# Designing a nanobody against ThiS

The target is ThiS, a thiamine biosynthesis protein from Planctomycetaceae.

Target sequence: MPRVCFTPNLQKLIEIHEYSVQGETVAAALDEVFARQPELRSYILDDQKRLRRHINIFLDGELARGTEPLKTPVGMDTEIYVMQALSGG

Starting nanobody (VHH): QVQLVESGGGLVQAGGSLRLSCAASGSTDGTIFVGWYRQAPGKQRELVAAIVGRDYLDYADSVKGRFTISRDNAKNTVYLQMNSLKPGDTAVYYCNLWRRLDGRSGDYWGQGTQVTVSS

The predicted pose of the binder on its target:
Amino acid sequence: MPRVCFTPNLQKLIEIHEYSVQGETVAAALDEVFARQPELRSYILDDQKRLRRHINIFLDGELARGTEPLKTPVGMDTEIYVMQALSGG
Amino acid sequence: QVQLVESGGGLVQAGGSLRLSCAASGSTDGTIFVGWYRQAPGKQRELVAAIVGRDYLDYADSVKGRFTISRDNAKNTVYLQMNSLKPGDTAVYYCNLWRRLDGRSGDYWGQGTQVTVSS
């Protein structure tokens, strides 16, 4: 099962740092996390269901690049790290 | 588990430099985050520099261009090179390591090292 991990700089918002989820994309994996903790959605996504500007997604330690990180496929053992960036860009 | 020991703090004049070290003992396999935090008296602890995943580097705007985080895997040590120091950089600096291995995670902190920047 893919895993969604939140880095410590989001720590004050998250009591559980790790979720085991299902899904074939980053978006599907995150939707399972939001089903368990709905309050996290607005910190990670905007009203149009896009990543907020300062949220980075890492897959197995590598920054997910491109225009559509949420559509990136994930495998059974993929580690998805969600981080709030420290700087604007 | 993992124990972290910071060193390299001290008193330095404004404009000067210091290099902080964070020596890790124990296994650090599966490290997903290494960060330097600082806390001034009466202030909230703040993250100033981080290595995320393999080699992604991130810095707070207040230190960007002046501080450099790095690590030496052979010595199991993380560094913070602090240049062009300002009195506002005065704080206790803490090393933090978050490790995940085989579905287990661990959040480890050092005891901190004092940095004092005089004008």

Both chains are numbered sequentially, without an antibody scheme. The site spans target strands carrying F58, Y81 and M83, along with loops at D60–L63 and A85–G88. All structures and outcomes here are computed predictions, unverified by experiment.

## 1. I32F and S105Q

Q: Would I32F with S105Q make the nanobody bind any differently from the starting design?

A: Yes, it is predicted to bind more strongly. In CDR1, I32 rests against target Y81, while F32 also reaches T7 and F58. In CDR3, S105 grazes target E18, while Q105 hydrogen-bonds to Q11 and H17. Nearby contacts shift too, and this design cannot separate the mutations' effects. Both are carried forward.

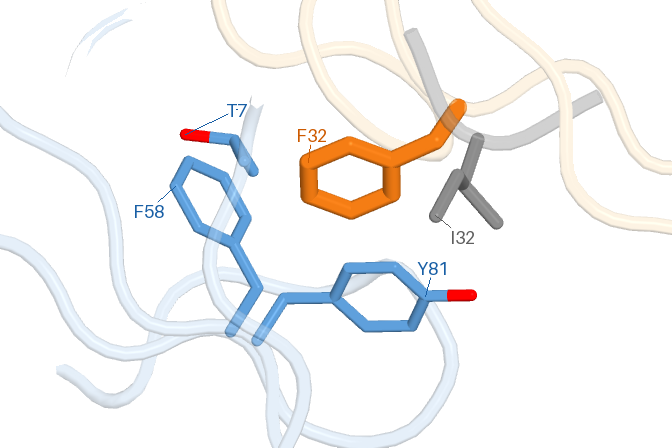
I32F beside target T7, F58 and Y81, with the old side chain gray, the new one orange and target residues blue. Only one of the repeated predictions is pictured each time, with dashes for its possible hydrogen bonds; only those that persist from model to model count as bonds in the text.

## 2. R54E

Q: What happens to binding if we go with R54E?

A: Predicted binding gets weaker. This CDR2 position keeps its backbone hydrogen bond to target G61, but the salt bridge with target E62 becomes a meeting of negative charges, which probably repel. R54 stays.

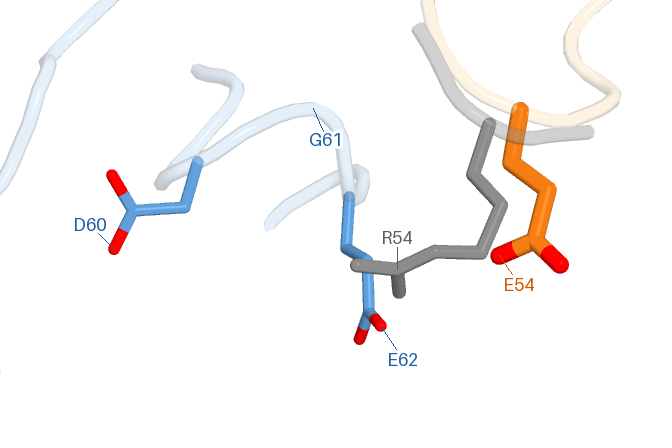
R54E with target D60, G61 and E62.

## 3. F33L

Q: Is the F33L design predicted to bind more strongly?

A: Yes, it appears to. Either side chain at this CDR1 position leans on target M83. Elsewhere, binder framework residue D61 gains a hydrogen bond to target S87, but the contacts at position 33 do not explain the improvement. F33L joins the best design so far.

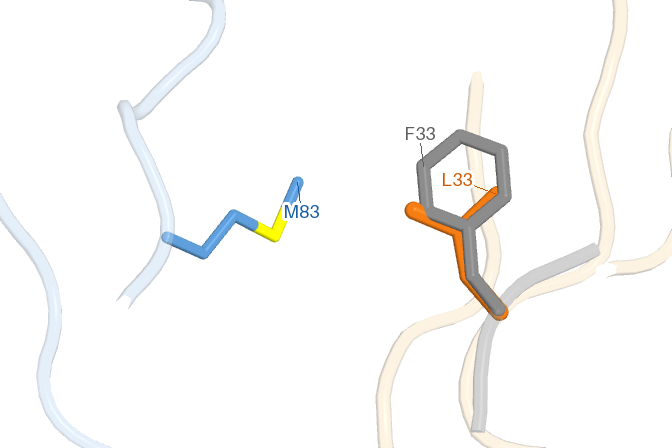
F33L beside target M83.

## 4. R54Y and D102R

Q: Would R54Y with D102R bind any differently from the best design so far?

A: No, predicted binding is essentially the same. Y54 gives up the salt bridge to target E62 but keeps the backbone bond to G61, lies along D60–E62 and hydrogen-bonds to the D60 backbone, which may compensate. Binder position 102, in CDR3, has no lasting contact before or after. Neither mutation is kept.

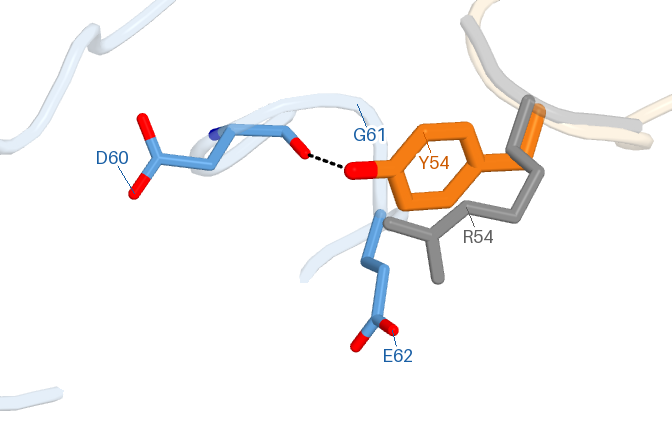
R54Y with target D60, G61 and E62.

## 5. D102R

Q: What happens to binding with D102R alone?

A: Nothing really; the prediction is roughly unchanged. Neither side chain engages the target consistently, which probably explains why reversing the charge matters so little. D102 stays.

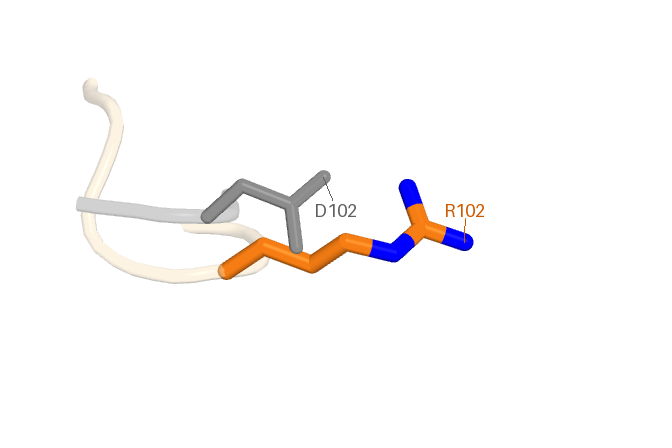
D102R, with no target residue near enough to draw.

## 6. Y56E and D58P

Q: Is the design with Y56E and D58P predicted to bind more strongly?

A: No, it appears to bind far more weakly. In CDR2, Y56 normally rests on target F58 and L63, while D58 touches target L86 and hydrogen-bonds to its backbone. The mutant cannot be placed reliably, so its contacts are unknown. A charge beside hydrophobic residues or a backbone constrained by proline could be responsible. Both mutations are dropped.

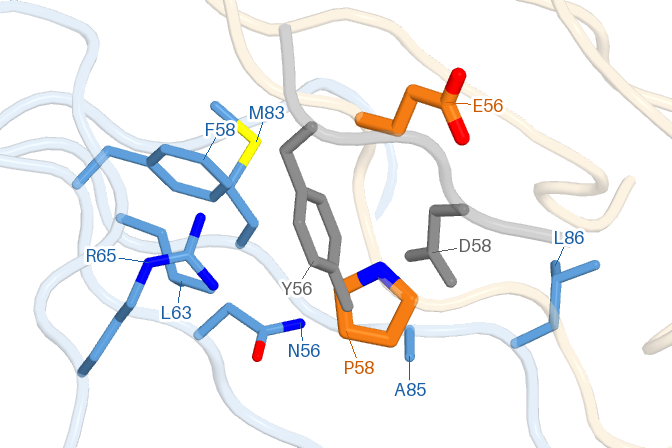
D58P and Y56E with target N56, F58, L63, R65, M83, A85 and L86.

## 7. F32E

Q: Would F32E leave the nanobody binding any differently?

A: Yes, it is expected to bind much more weakly. F32 sits against target T7, F58 and Y81, whereas glutamate finds no stable partner, and binder R54 loses its backbone bond to target G61. This largely aromatic patch probably offers a carboxylate little in exchange for its water. F32 stays.

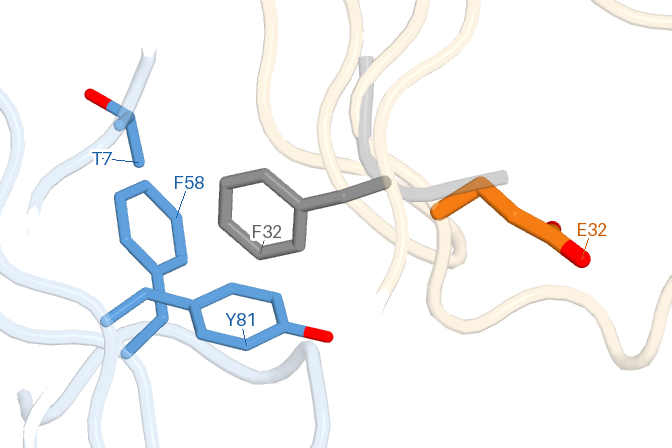
F32E with target T7, F58 and Y81.

## 8. D58M

Q: What happens to binding if we choose D58M?

A: Modelled binding weakens. Methionine reaches target M83 and A85 but gives up aspartate's contact and hydrogen bond with target L86. Binder K64 also loses its hydrogen bond to target S87. The added hydrophobic contact apparently cannot replace these polar links, and D58 stays.

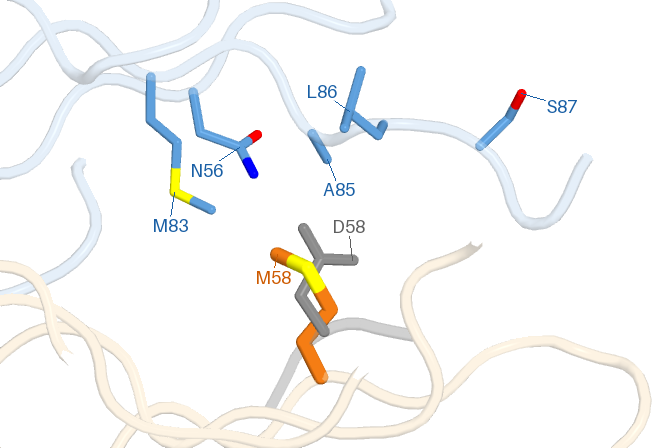
D58M with target N56, M83, A85, L86 and S87.

## 9. V52A and Y59P

Q: Is the design with V52A and Y59P predicted to bind more strongly?

A: No, it appears comparable. In CDR2, shortening V52 preserves contact with target F58 but not M83, and position 59 only brushes target L86 and S87 either way. Binder Y56 loses its packing and D58 its hydrogen bond, while binder R54 and D55 gain hydrogen bonds to the backbone of target D60 and L63, respectively. Gains and losses may cancel. Neither mutation is kept.

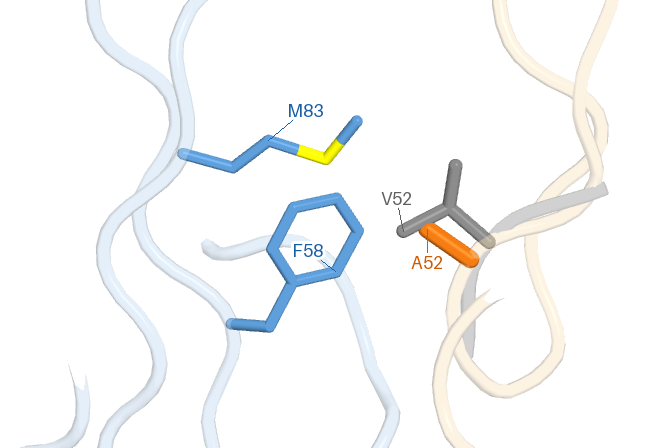
V52A with target F58 and M83.

## 10. G53Y and R54A

Q: Would G53Y with R54A change how the nanobody binds?

A: Yes, predicted binding is far weaker. In CDR2, G53 just grazes target G61, whereas tyrosine presses against target F58, G61 and Y81. A54 loses arginine's hold on target G61 and E62. Binder F32 also parts from target T7 and F58, and binder L33 from target M83. Crowding by tyrosine, the loss of arginine or both could be the cause. The pair is dropped.

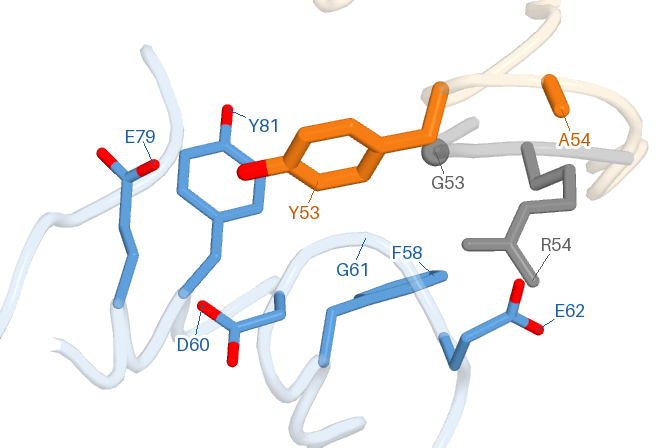
G53Y and R54A with target F58, D60, G61, E62, E79 and Y81.

## 11. F32W

Q: What happens to binding if we go with F32W?

A: It gets much weaker in the prediction. Tryptophan keeps target T7 and Y81 but misses F58, and binder L33 loses target M83. The larger ring system probably cannot settle where phenylalanine does. F32 stays.

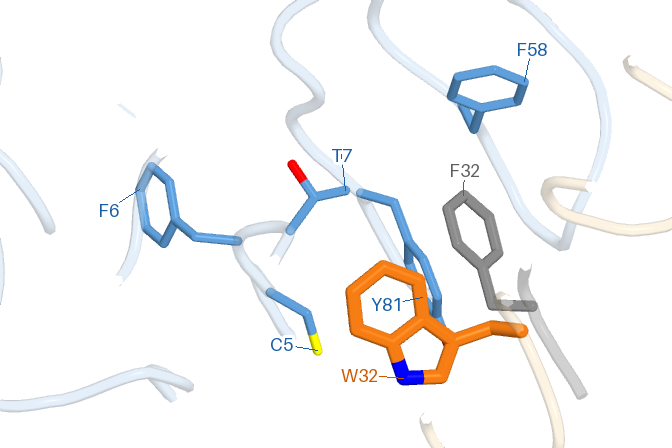
F32W with target C5, F6, T7, F58 and Y81.

## 12. F32Y and Y59L

Q: Is the design with F32Y and Y59L predicted to bind more strongly?

A: No, it appears far weaker. Y32 retains target Y81 but loses T7 and F58, while L59 skims target L86 and S87 just as Y59 does. The contacts suggest that the added hydroxyl at position 32 fits poorly, though Y59L may contribute. Neither is kept.

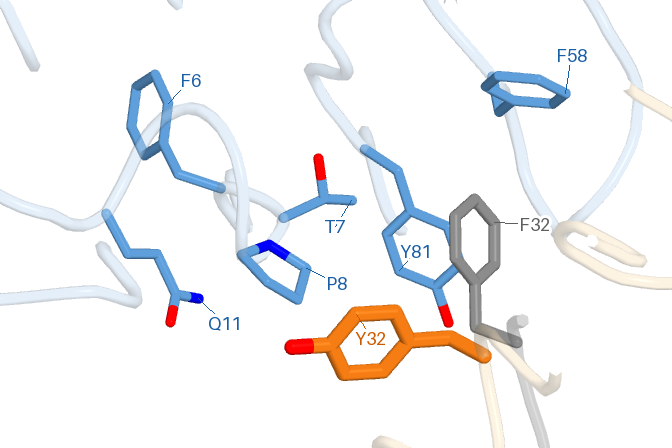
F32Y with target F6, T7, P8, Q11, F58 and Y81.

## 13. Y56R

Q: Would Y56R bind any differently from the best design so far?

A: Yes, it is computed to bind more weakly. Arginine still lies against target F58 and L63, although binder L33 loses target M83. A flexible, charged side chain probably suits this hydrophobic surface less well than a ring. Y56 stays.

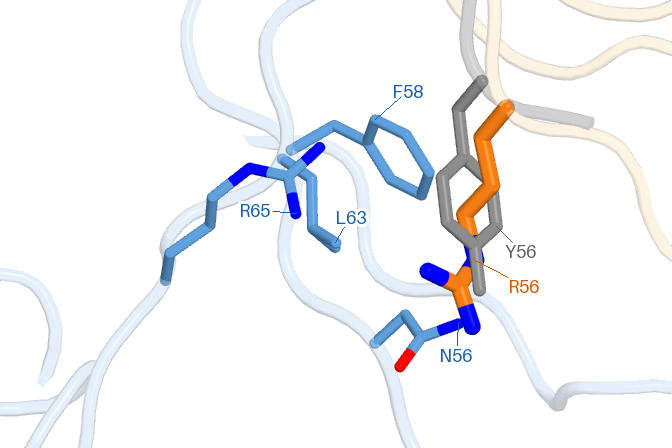
Y56R with target N56, F58, L63 and R65.

## 14. G53Y and D58Y

Q: What happens to binding with G53Y and D58Y together?

A: Predicted binding falls sharply. Bulky rings replace both the glycine near target G61 and the aspartate bonded to target L86. Crowding is plausible, but no dependable arrangement of the complex emerges to show the cause. Both are dropped.

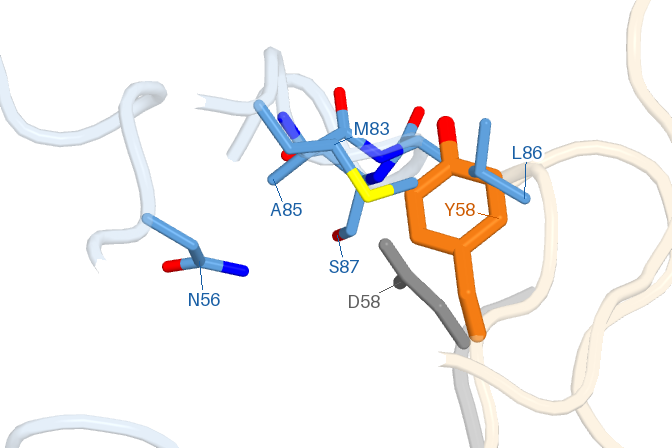
D58Y, laid onto the earlier design's pose, with target N56, M83, A85, L86 and S87.

## 15. F32I and Y56M

Q: Is the design with F32I and Y56M predicted to bind more strongly?

A: No, it appears to bind much more weakly. The mutations remove the binder rings that meet target T7, F58, L63 and Y81. The mutant's placement is too uncertain to reveal new contacts, and the loss cannot be assigned to either mutation here. Neither is kept.

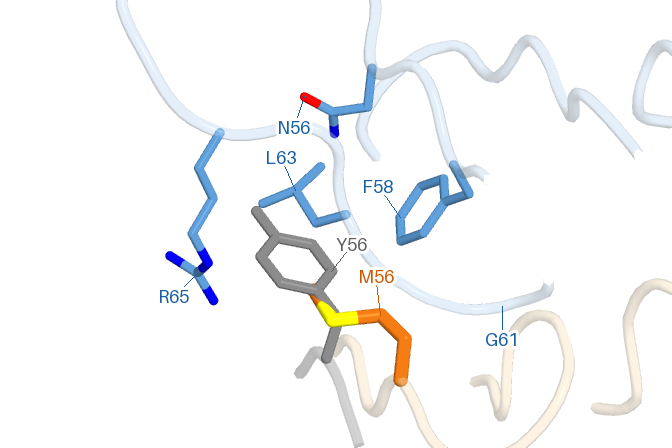
Y56M with target N56, F58, G61, L63 and R65.

## 16. F32I

Q: Would F32I alone leave the nanobody binding any differently?

A: Yes, modelled binding is far weaker. Restoring the starting isoleucine preserves contact with target Y81 but loses T7 and F58. Binder L33 and R100 also lose target M83 and C5, respectively. This isolates the value of phenylalanine, which probably spans the patch better than a short, branched side chain. F32 stays.

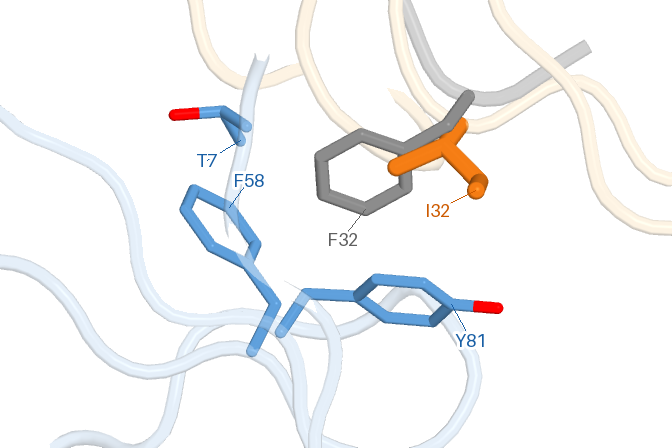
F32I with target T7, F58 and Y81.

## 17. D55G

Q: What happens to binding if we go with D55G?

A: Predicted binding improves. Neither residue at this CDR2 position holds a steady contact, but neighboring R54 now rests against target G61 and hydrogen-bonds to the target D60 backbone. Glycine may let the loop settle closer, or removing a negative charge may help near acidic target D60 and E62. D55G is carried forward.

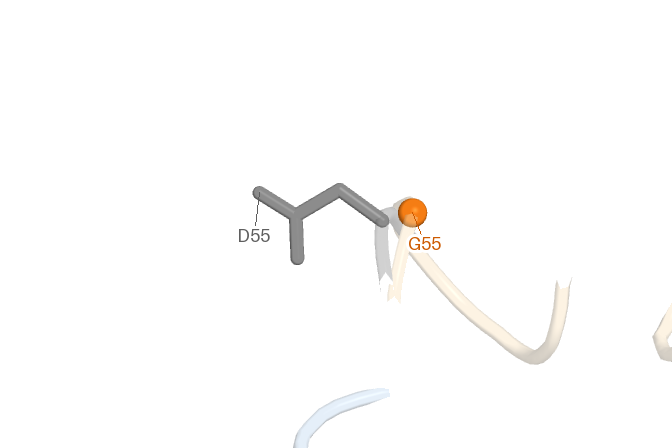
D55G, with no target residue near enough to draw.

## 18. F32I

Q: With G55 in place, is F32I predicted to strengthen binding?

A: No, binding again appears far weaker. Isoleucine keeps target Y81 while losing T7 and F58. Binder W98 trades target Y81 for F6, and binder R100 loses target C5. The altered CDR2 apparently cannot make up for the missing ring, so F32 stays.

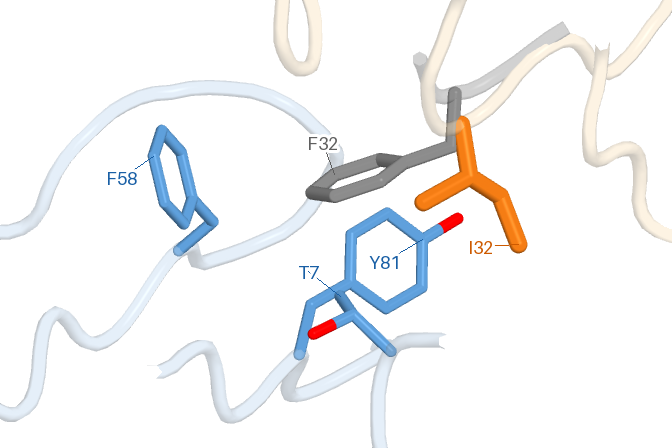
F32I beside target T7, F58 and Y81.

## What this target wants

The best design overall is design 17, carrying I32F, F33L, D55G and S105Q. It is predicted to bind far more strongly than the starting nanobody, with moderate confidence in the modelled interface.

Final sequence: QVQLVESGGGLVQAGGSLRLSCAASGSTDGTFLVGWYRQAPGKQRELVAAIVGRGYLDYADSVKGRFTISRDNAKNTVYLQMNSLKPGDTAVYYCNLWRRLDGRQGDYWGQGTQVTVSS

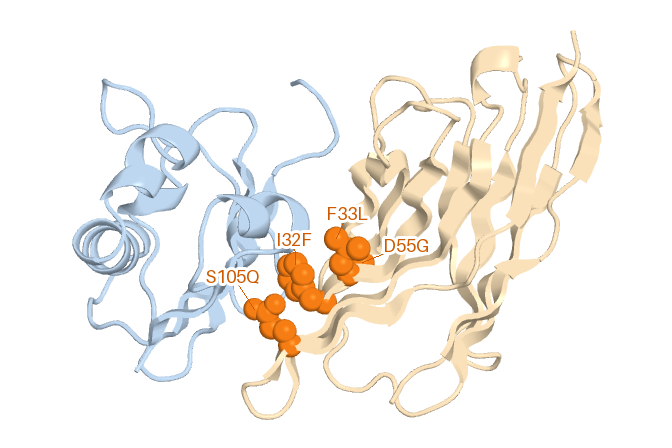
The whole final complex, with the target pale blue, the binder pale orange and side chains that differ from the start as orange spheres.

The predictions most clearly favor phenylalanine at binder position 32, spanning target T7, F58 and Y81. Isoleucine, glutamate and tryptophan fare far worse, as does tyrosine paired with Y59L, and each misses target F58. At binder position 33, leucine is favored over phenylalanine.

In CDR2, they favor aromatic Y56 against target F58 and L63, polar D58 bonded to the target L86 backbone, and glycine at 55. Binder R54 suits the target's D60–E62 loop, though tyrosine appears tolerated.

Binder W98 adds packing around target T7, P8 and Y81, and binder R100 forms salt bridges with target E18 and E79. Framework L47, D61 and K64 hold the target's L86–G88 stretch. These positions are never varied, and binder Q105, bonded to target Q11, is never tested alone. The mutations tried at binder 52 and 102 bring no gain.

The predictions argue against negative charge at binder 32 or 54, arginine at 56 and methionine at 58. They also suggest caution with bulk at 53, although tyrosine is tried there only alongside other mutations.